The target was a DUF7793 domain-containing protein from a Flavobacteriales bacterium.

Target sequence: MTTELREIKTSAAILTRIRPGFLEAHYIGGAVLNTTTLAEVQKARRAVMGNAPYSLLSFIPEDVDYAMSAMNVDHLATDREEGALQAIAVVAHANMMEMILKLYFSNHPQLERIKVTPSEKEAREWLEEQMEELGQTGN

Starting nanobody, numbered sequentially along the chain: EVQLVESGGGLVQPGRSLTLSCAASGFTVGDYIMGWYRQAPGKQRELVAAIYGGNIVYADSVKGRFTISRDNAKNSIYLQMNSLRPEDTALYYCAALAYSSTRAYWGQGTQVTVSS

The two are predicted to dock like this:
Amino acid sequence: MTTELREIKTSAAILTRIRPGFLEAHYIGGAVLNTTTLAEVQKARRAVMGNAPYSLLSFIPEDVDYAMSAMNVDHLATDREEGALQAIAVVAHANMMEMILKLYFSNHPQLERIKVTPSEKEAREWLEEQMEELGQTGN
Amino acid sequence: EVQLVESGGGLVQPGRSLTLSCAASGFTVGDYIMGWYRQAPGKQRELVAAIYGGNIVYADSVKGRFTISRDNAKNSIYLQMNSLRPEDTALYYCAALAYSSTRAYWGQGTQVTVSS
């Protein structure tokens, strides 16, 4: 198939390329973030964005759960090493999920440009600033 | 200026217990996400337990055996480790992360060795 993919649904998330260089991931209510489901999401990011540089905005609703096994795997390593993933903002509404994600990012090789917040407005504004600095601006 | 000092590690037999302590200075433990991580030789550093406000998380491998606690008056956190197994052998680190940041402070670690 020669058609460029713009959206992929996995068991845990729907990934949509909003524009060149900008990907949104919307996690599905009731999903569990574990080694398997996060690996599926990583493959979907690669399928939608390829090796082109991009920024990621993820939304994790309150009823998404986690498995502690996911904390020990760097799910972003390939994207960072290839230089594709440049910035990430995560909207995490539950305090427990926000805590878990902050612990995750503190324990793995970091992008310089990471934001975890319960506020969609803060996440979007921050990420737009990052994309402007990176030259990833679009319409 | 931020310091984390771990203590309580040692050599113990399987099935026994240890309590690790982490004394913090330069900040108030109640204002930070406080956690215990461990790293065995040749393995990635992994989260063992963390506490922030009323929220506590444990690694699946330690649930039911390990308990994290915080004493705000002593500005310290603890890890009670029961039913120790050889697989728990690792260098244990105390970590502190401001809730507003993804960057953490780390202690130097305390060694726990579980061996017959």
């Amino acid at each position: 198939m020669t058609t460029e993919l713009r959206e992929i649904k996995t068991s845990a998330a729907i990934l949509t390329r909003i524009r060149p260089g900008f990907l949104e991931a919307h996690y599905i209510g009731g999903a569990v973030l574990n080694t398997t489901t996060l690996a599926e999401v990583q493959k979907a990011r690669r399928a939608v964005m390829g090796n082109a540089p991009y920024s990621l905005l993820s939304f994790i609703p309150e009823d998404v759960d986690y498995a502690m096994s996911a904390m020990n795997v760097d799910h972003l390593a390939t994207d960072r090493e290839e230089g594709a993933l440049q910035a990430i903002a995560v909207v995490a509404h539950a305090n427990m999920m926000e805590m878990i994600l902050k612990l995750y990012f503190s324990n793995h090789p970091q992008l310089e440009r990471i934001k975890v917040t319960p506020s969609e407005k803060e996440a979007r504004e921050w990420l737009e600033e990052q994309m402007e600095e990176l030259g990833q601006t679009g319409n | 200026e931020v310091q984390l000092v771990e203590s309580g590690g040692g050599l113990v037999q399987p099935g026994r217990s240890l309590t690790l302590s982490c004394a913090a200075s330069g900040f108030t433990v109640g204002d930070y996400i406080m956690g215990w991580y461990r790293q065995a030789p040749g393995k990635q550093r992994e989260l063992v337990a963390a506490i922030y406000g009323g929220n506590i998380v444990y690694a699946d491998s330690v649930k039911g055996r390990f308990t994290i606690s915080r004493d705000n008056a002593k500005n310290s956190i603890y890890l009670q480790m029961n039913s120790l197994r050889p697989e728990d052998t690792a260098l244990y680190y105390c970590a502190a992360l401001a809730y507003s940041s993804t960057r953490a402070y780390w202690g130097q670690g305390t060694q726990v060795t579980v061996s017959s």

All structures and outcomes here were computed from models of the interface, not measured.

Once Y52W/A104K was in the nanobody, predicted affinity was lower than for the starting design. Y52, in the CDR2 loop, had rested against target M99, while A104 in CDR3 had only grazed target S106. The variant could not be placed reliably on the target, and neither mutation could be blamed alone. The starting design remained the running best.

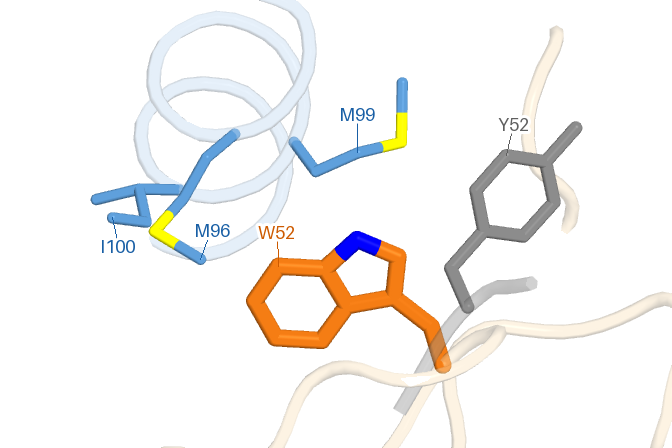
Y52W near target M96, M99 and I100, with the old side chain in gray, the new one in orange and target residues in blue. These views use one predicted model apiece and draw its polar contacts as dashes; only those that persist from model to model count as bonds in the text.

In round two, the A50L/S100L change seemed to hurt predicted binding badly. A50 in CDR2 had packed against target L103, and S100 in CDR3 had brushed target K102. Leucine may have been too bulky for a space that alanine filled, but the paired mutations and an uncertain model left that unproven.

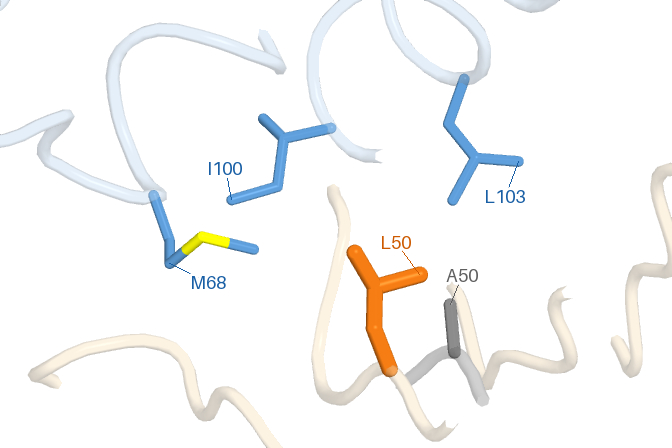
A50L with target M68, I100 and L103.

R103G, in round three, probably left the nanobody binding far less tightly, by the prediction. This CDR3 arginine had hardly reached target E112, so its contacts did not explain the loss, and the variant had no dependable pose. Glycine frees the backbone and may have loosened the loop.

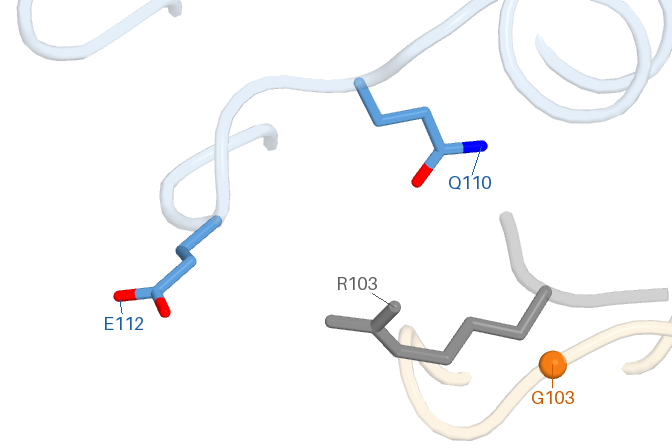
R103G with target Q110 and E112.

What I56F did in round four, basically, was reduce predicted binding. I56 in CDR2 had skimmed target M96, and phenylalanine made only glancing contact with target M96 and M99. Framework residue L47 gained packing against target L103, so the contacts offered no clear reason for the decline.

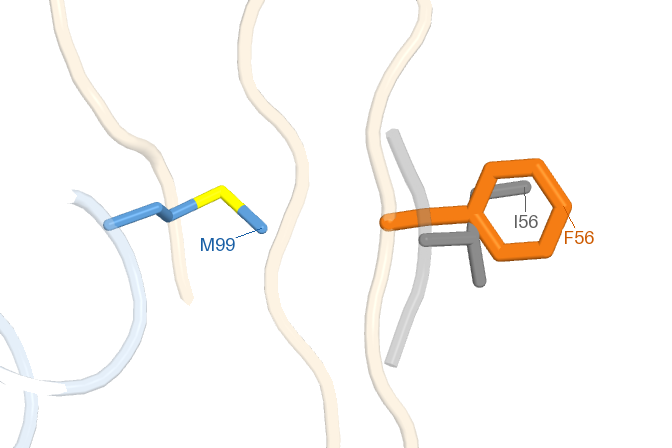
I56F with target M99.

With L97Y/Y99F in the sequence for round five, expected affinity was much lower. In CDR3, L97 had leaned on target K102. Y99 had packed against and hydrogen-bonded to target E98, and had a backbone hydrogen bond to target K102. No trustworthy pose emerged. Crowding by the new tyrosine or loss of the old one's hydroxyl could each have contributed.

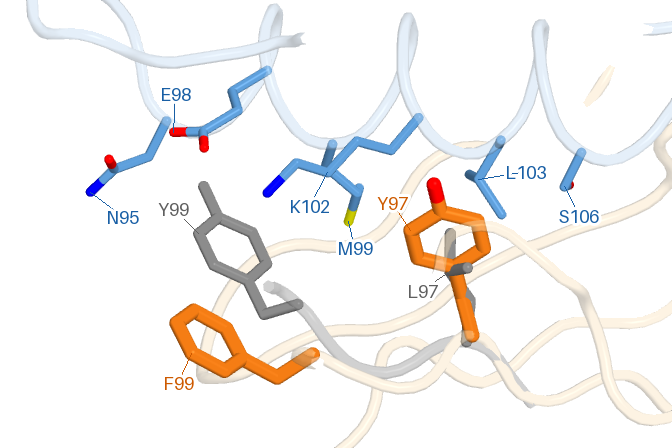
L97Y/Y99F laid onto the earlier design's pose, with target N95, E98, M99, K102, L103 and S106.

The N55W change in round six appeared to hurt modelled binding. N55 in CDR2 had lain against target M96 and M99. Methionines often suit aromatic partners, but this variant's placement was uncertain, and tryptophan may simply have been too large for the position.

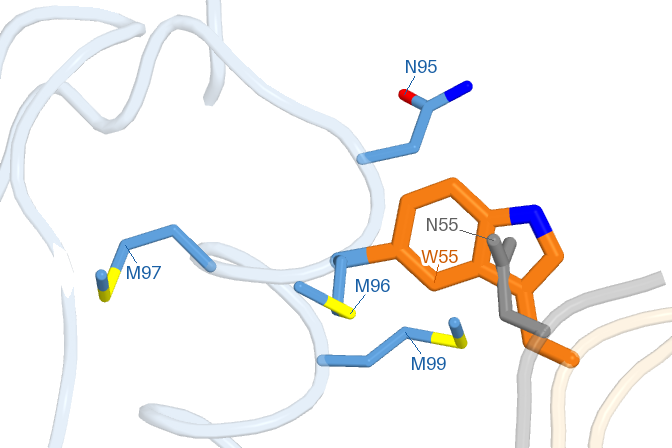
N55W with target N95, M96, M97 and M99.

In round seven, I33T was predicted to leave the nanobody binding less tightly. I33 in CDR1 had packed against target M99, K102 and L103. Threonine is smaller and more polar, and probably covered this largely greasy patch less well, although the model was too uncertain to show it.

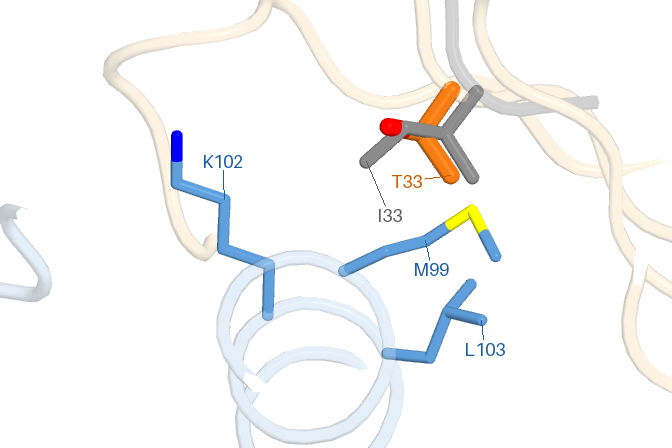
I33T with target M99, K102 and L103.

What T102L did in round eight was weaken computed binding. T102 in CDR3 had sat against target F105 and made a backbone hydrogen bond to target Q110. The leucine variant found no convincing fit, suggesting that threonine's compact, branched shape mattered more than extra hydrophobic surface.

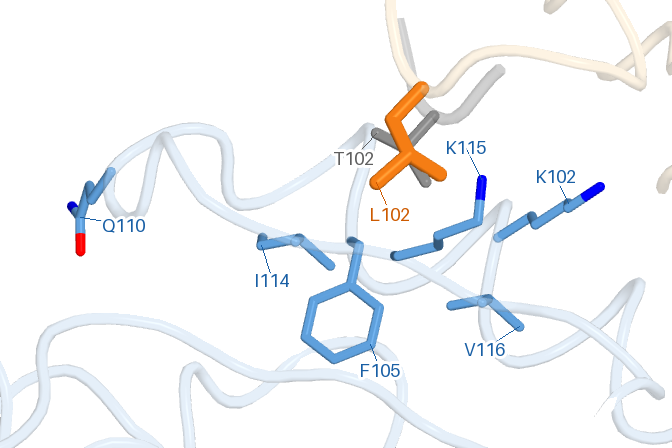
T102L with target K102, F105, Q110, I114, K115 and V116.

Once T102Q/R103L was introduced in round nine, predicted affinity fell sharply. The pair replaced both the threonine on target F105 and the arginine near target E112, and the new contacts could not be read with confidence. Alongside rounds three and eight, this suggested that this stretch of CDR3 tolerated change poorly.

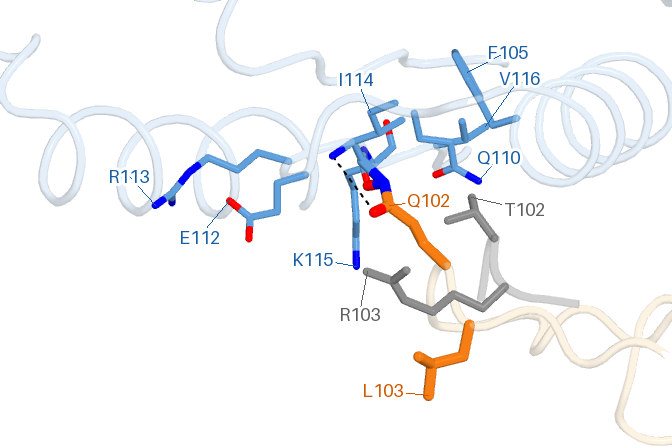
T102Q/R103L with target F105, Q110, E112, R113, I114, K115 and V116.

The S100E change in round ten seemed to harm predicted binding. The nanobody's S100 had lightly touched target K102, so glutamate might have supplied a complementary charge. No reliable pose supported such a pairing, and the loss went unexplained. The starting design was still the running best.

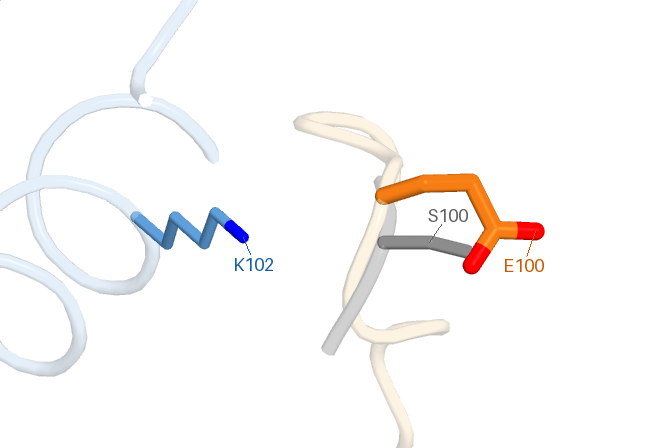
S100E with target K102.

In round eleven, Y52W/L97I probably left the nanobody binding more tightly, according to the model. Where Y52 had packed only against target M99, W52 covered target M96 and M99 and hydrogen-bonded to target N95. Nanobody position 97 shifted its packing from target K102 to target L103 and S106. Elsewhere, T102 gained a backbone-to-backbone hydrogen bond with target S106 and packing on target V116, while the nanobody's N55 and V57 lost some packing.

Since Y52W had also appeared in round one's losing pair, its partner mutation evidently mattered, but neither new residue had been tested alone. Both were carried into the new running best.

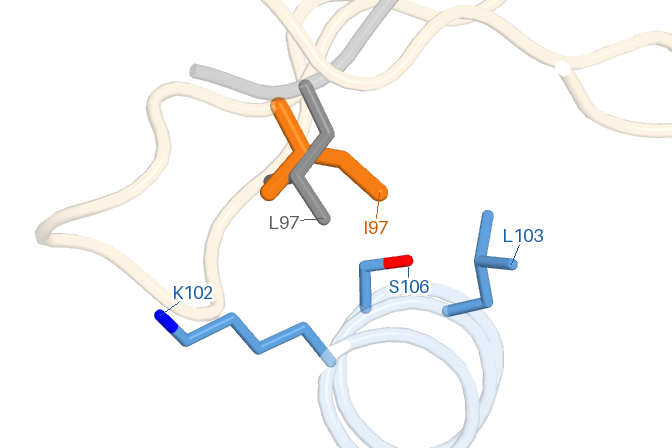
L97I with target K102, L103 and S106.

What A104K did to that design in round twelve was greatly reduce predicted binding. A small CDR3 side chain at the edge of target S106 became long and charged, and the pose became unreliable. Lysine probably fitted poorly there, which made it a plausible culprit in round one too. It was dropped.

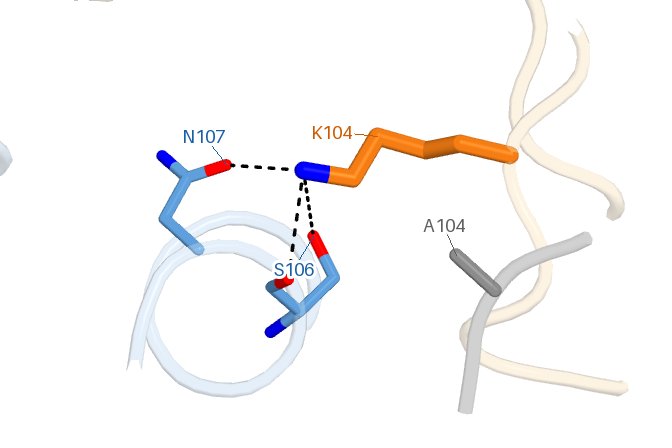
A104K with target S106 and N107.

Once N55D was in the sequence in round thirteen, predicted affinity was higher. In the running best, N55 had only skirted target N95 and M96, whereas D55 packed against that methionine. The nanobody's Y37, W52 and I97 gained packing on target L103, E98 and K102, respectively, while its E46, L47 and W52 lost packing on target N72, M71 and M96. Unlike tryptophan, aspartate preserved asparagine's size and may have let the interface settle more comfortably. It joined the running best.

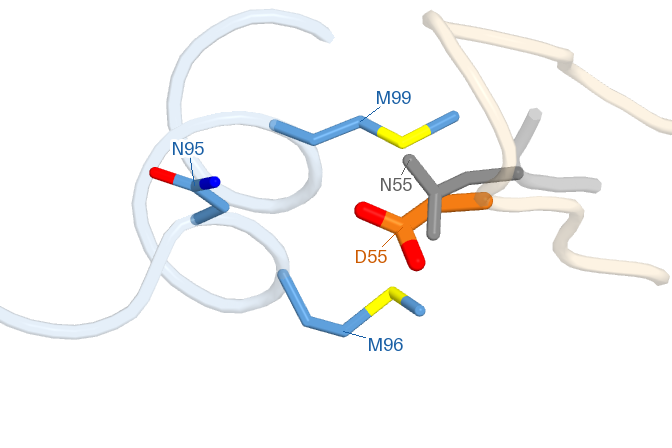
N55D with target N95, M96 and M99.

The Y58K/I97N change in round fourteen seemed to hurt modelled binding severely. CDR2 position 58 made only faint contact with target M68, before and after. I97 had packed against target K102, L103 and S106, but asparagine scarcely reached them. The nanobody's Y37 also lost its packing on target L103, though V57 gained some on target M99. Losing the hydrophobic isoleucine was the likelier cause, but it was not isolated, and neither mutation was kept.

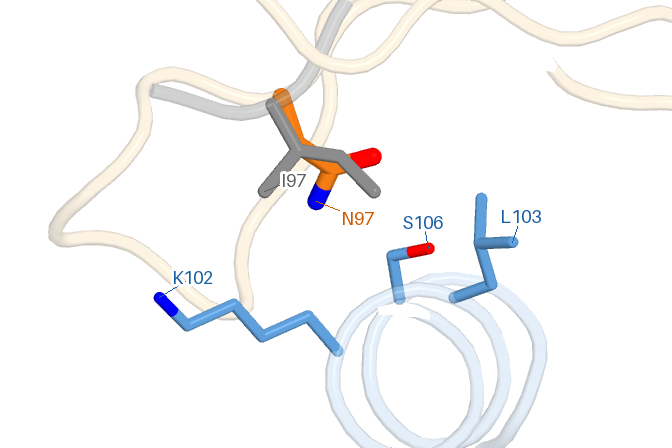
I97N with target K102, L103 and S106.

In round fifteen, Y99D was predicted to leave the nanobody binding more tightly. Y99 had made a backbone hydrogen bond to target K102, and D99 formed a salt bridge with that lysine. Nanobody V57 also regained packing on target I100. The aspartate lay close to the like charge of target E98, but the gains apparently outweighed that repulsion, and the mutation was kept.

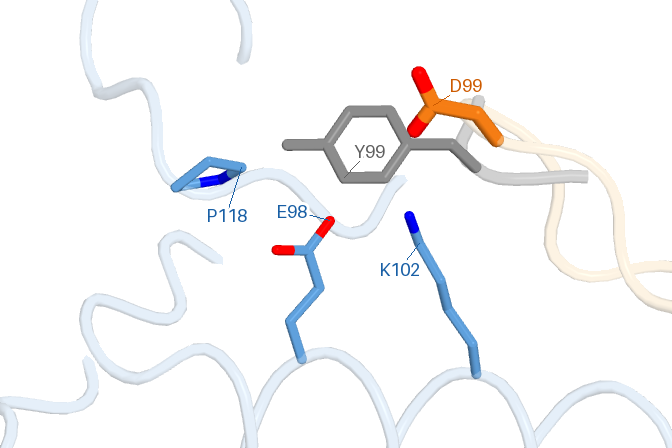
Y99D with target E98, K102 and P118.

The best design overall carried Y52W/N55D/L97I/Y99D. It was predicted to bind far better than the start, with a confidently modelled interface.

Final sequence: EVQLVESGGGLVQPGRSLTLSCAASGFTVGDYIMGWYRQAPGKQRELVAAIWGGDIVYADSVKGRFTISRDNAKNSIYLQMNSLRPEDTALYYCAAIADSSTRAYWGQGTQVTVSS

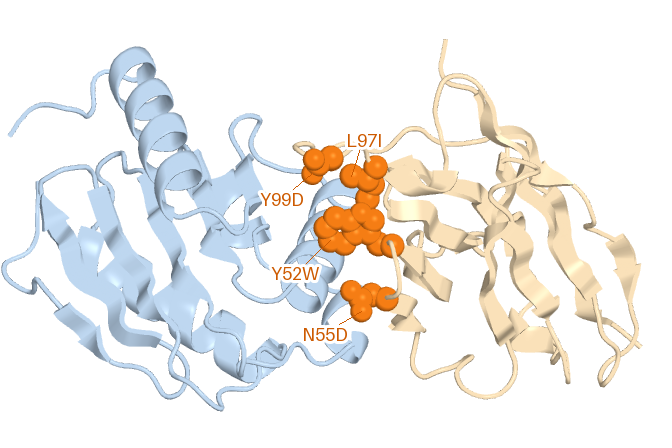
The final complex, with the target in pale blue, the nanobody in pale orange and the side chains changed from the start as orange spheres.

The predictions favored hydrophobic cover for the target's helical surface from M96 to L103. The nanobody's I33, Y37, L47, small A50 and branched I97 gathered around target L103. Its large aromatic W52 lay on target E98 and M99, and V57 on target M68, M96 and I100.

Polar groups completed the interface. Short acidic side chains suited nanobody position 55, against target M96, and position 99, paired with target K102. Framework residues Y37, R45 and E46 supplied hydrogen bonds, including those to target S106, N107 and N72, respectively. Compact T102 packed on target F105 and V116 while bonding to the backbone of target S106.

In the nanobody, the predictions argued against aromatic bulk at 55 or 56, threonine at 33, glutamate at 100, lysine at 104 and probably a polar residue at 97. They also favored keeping T102 and R103, even though the arginine made little direct contact.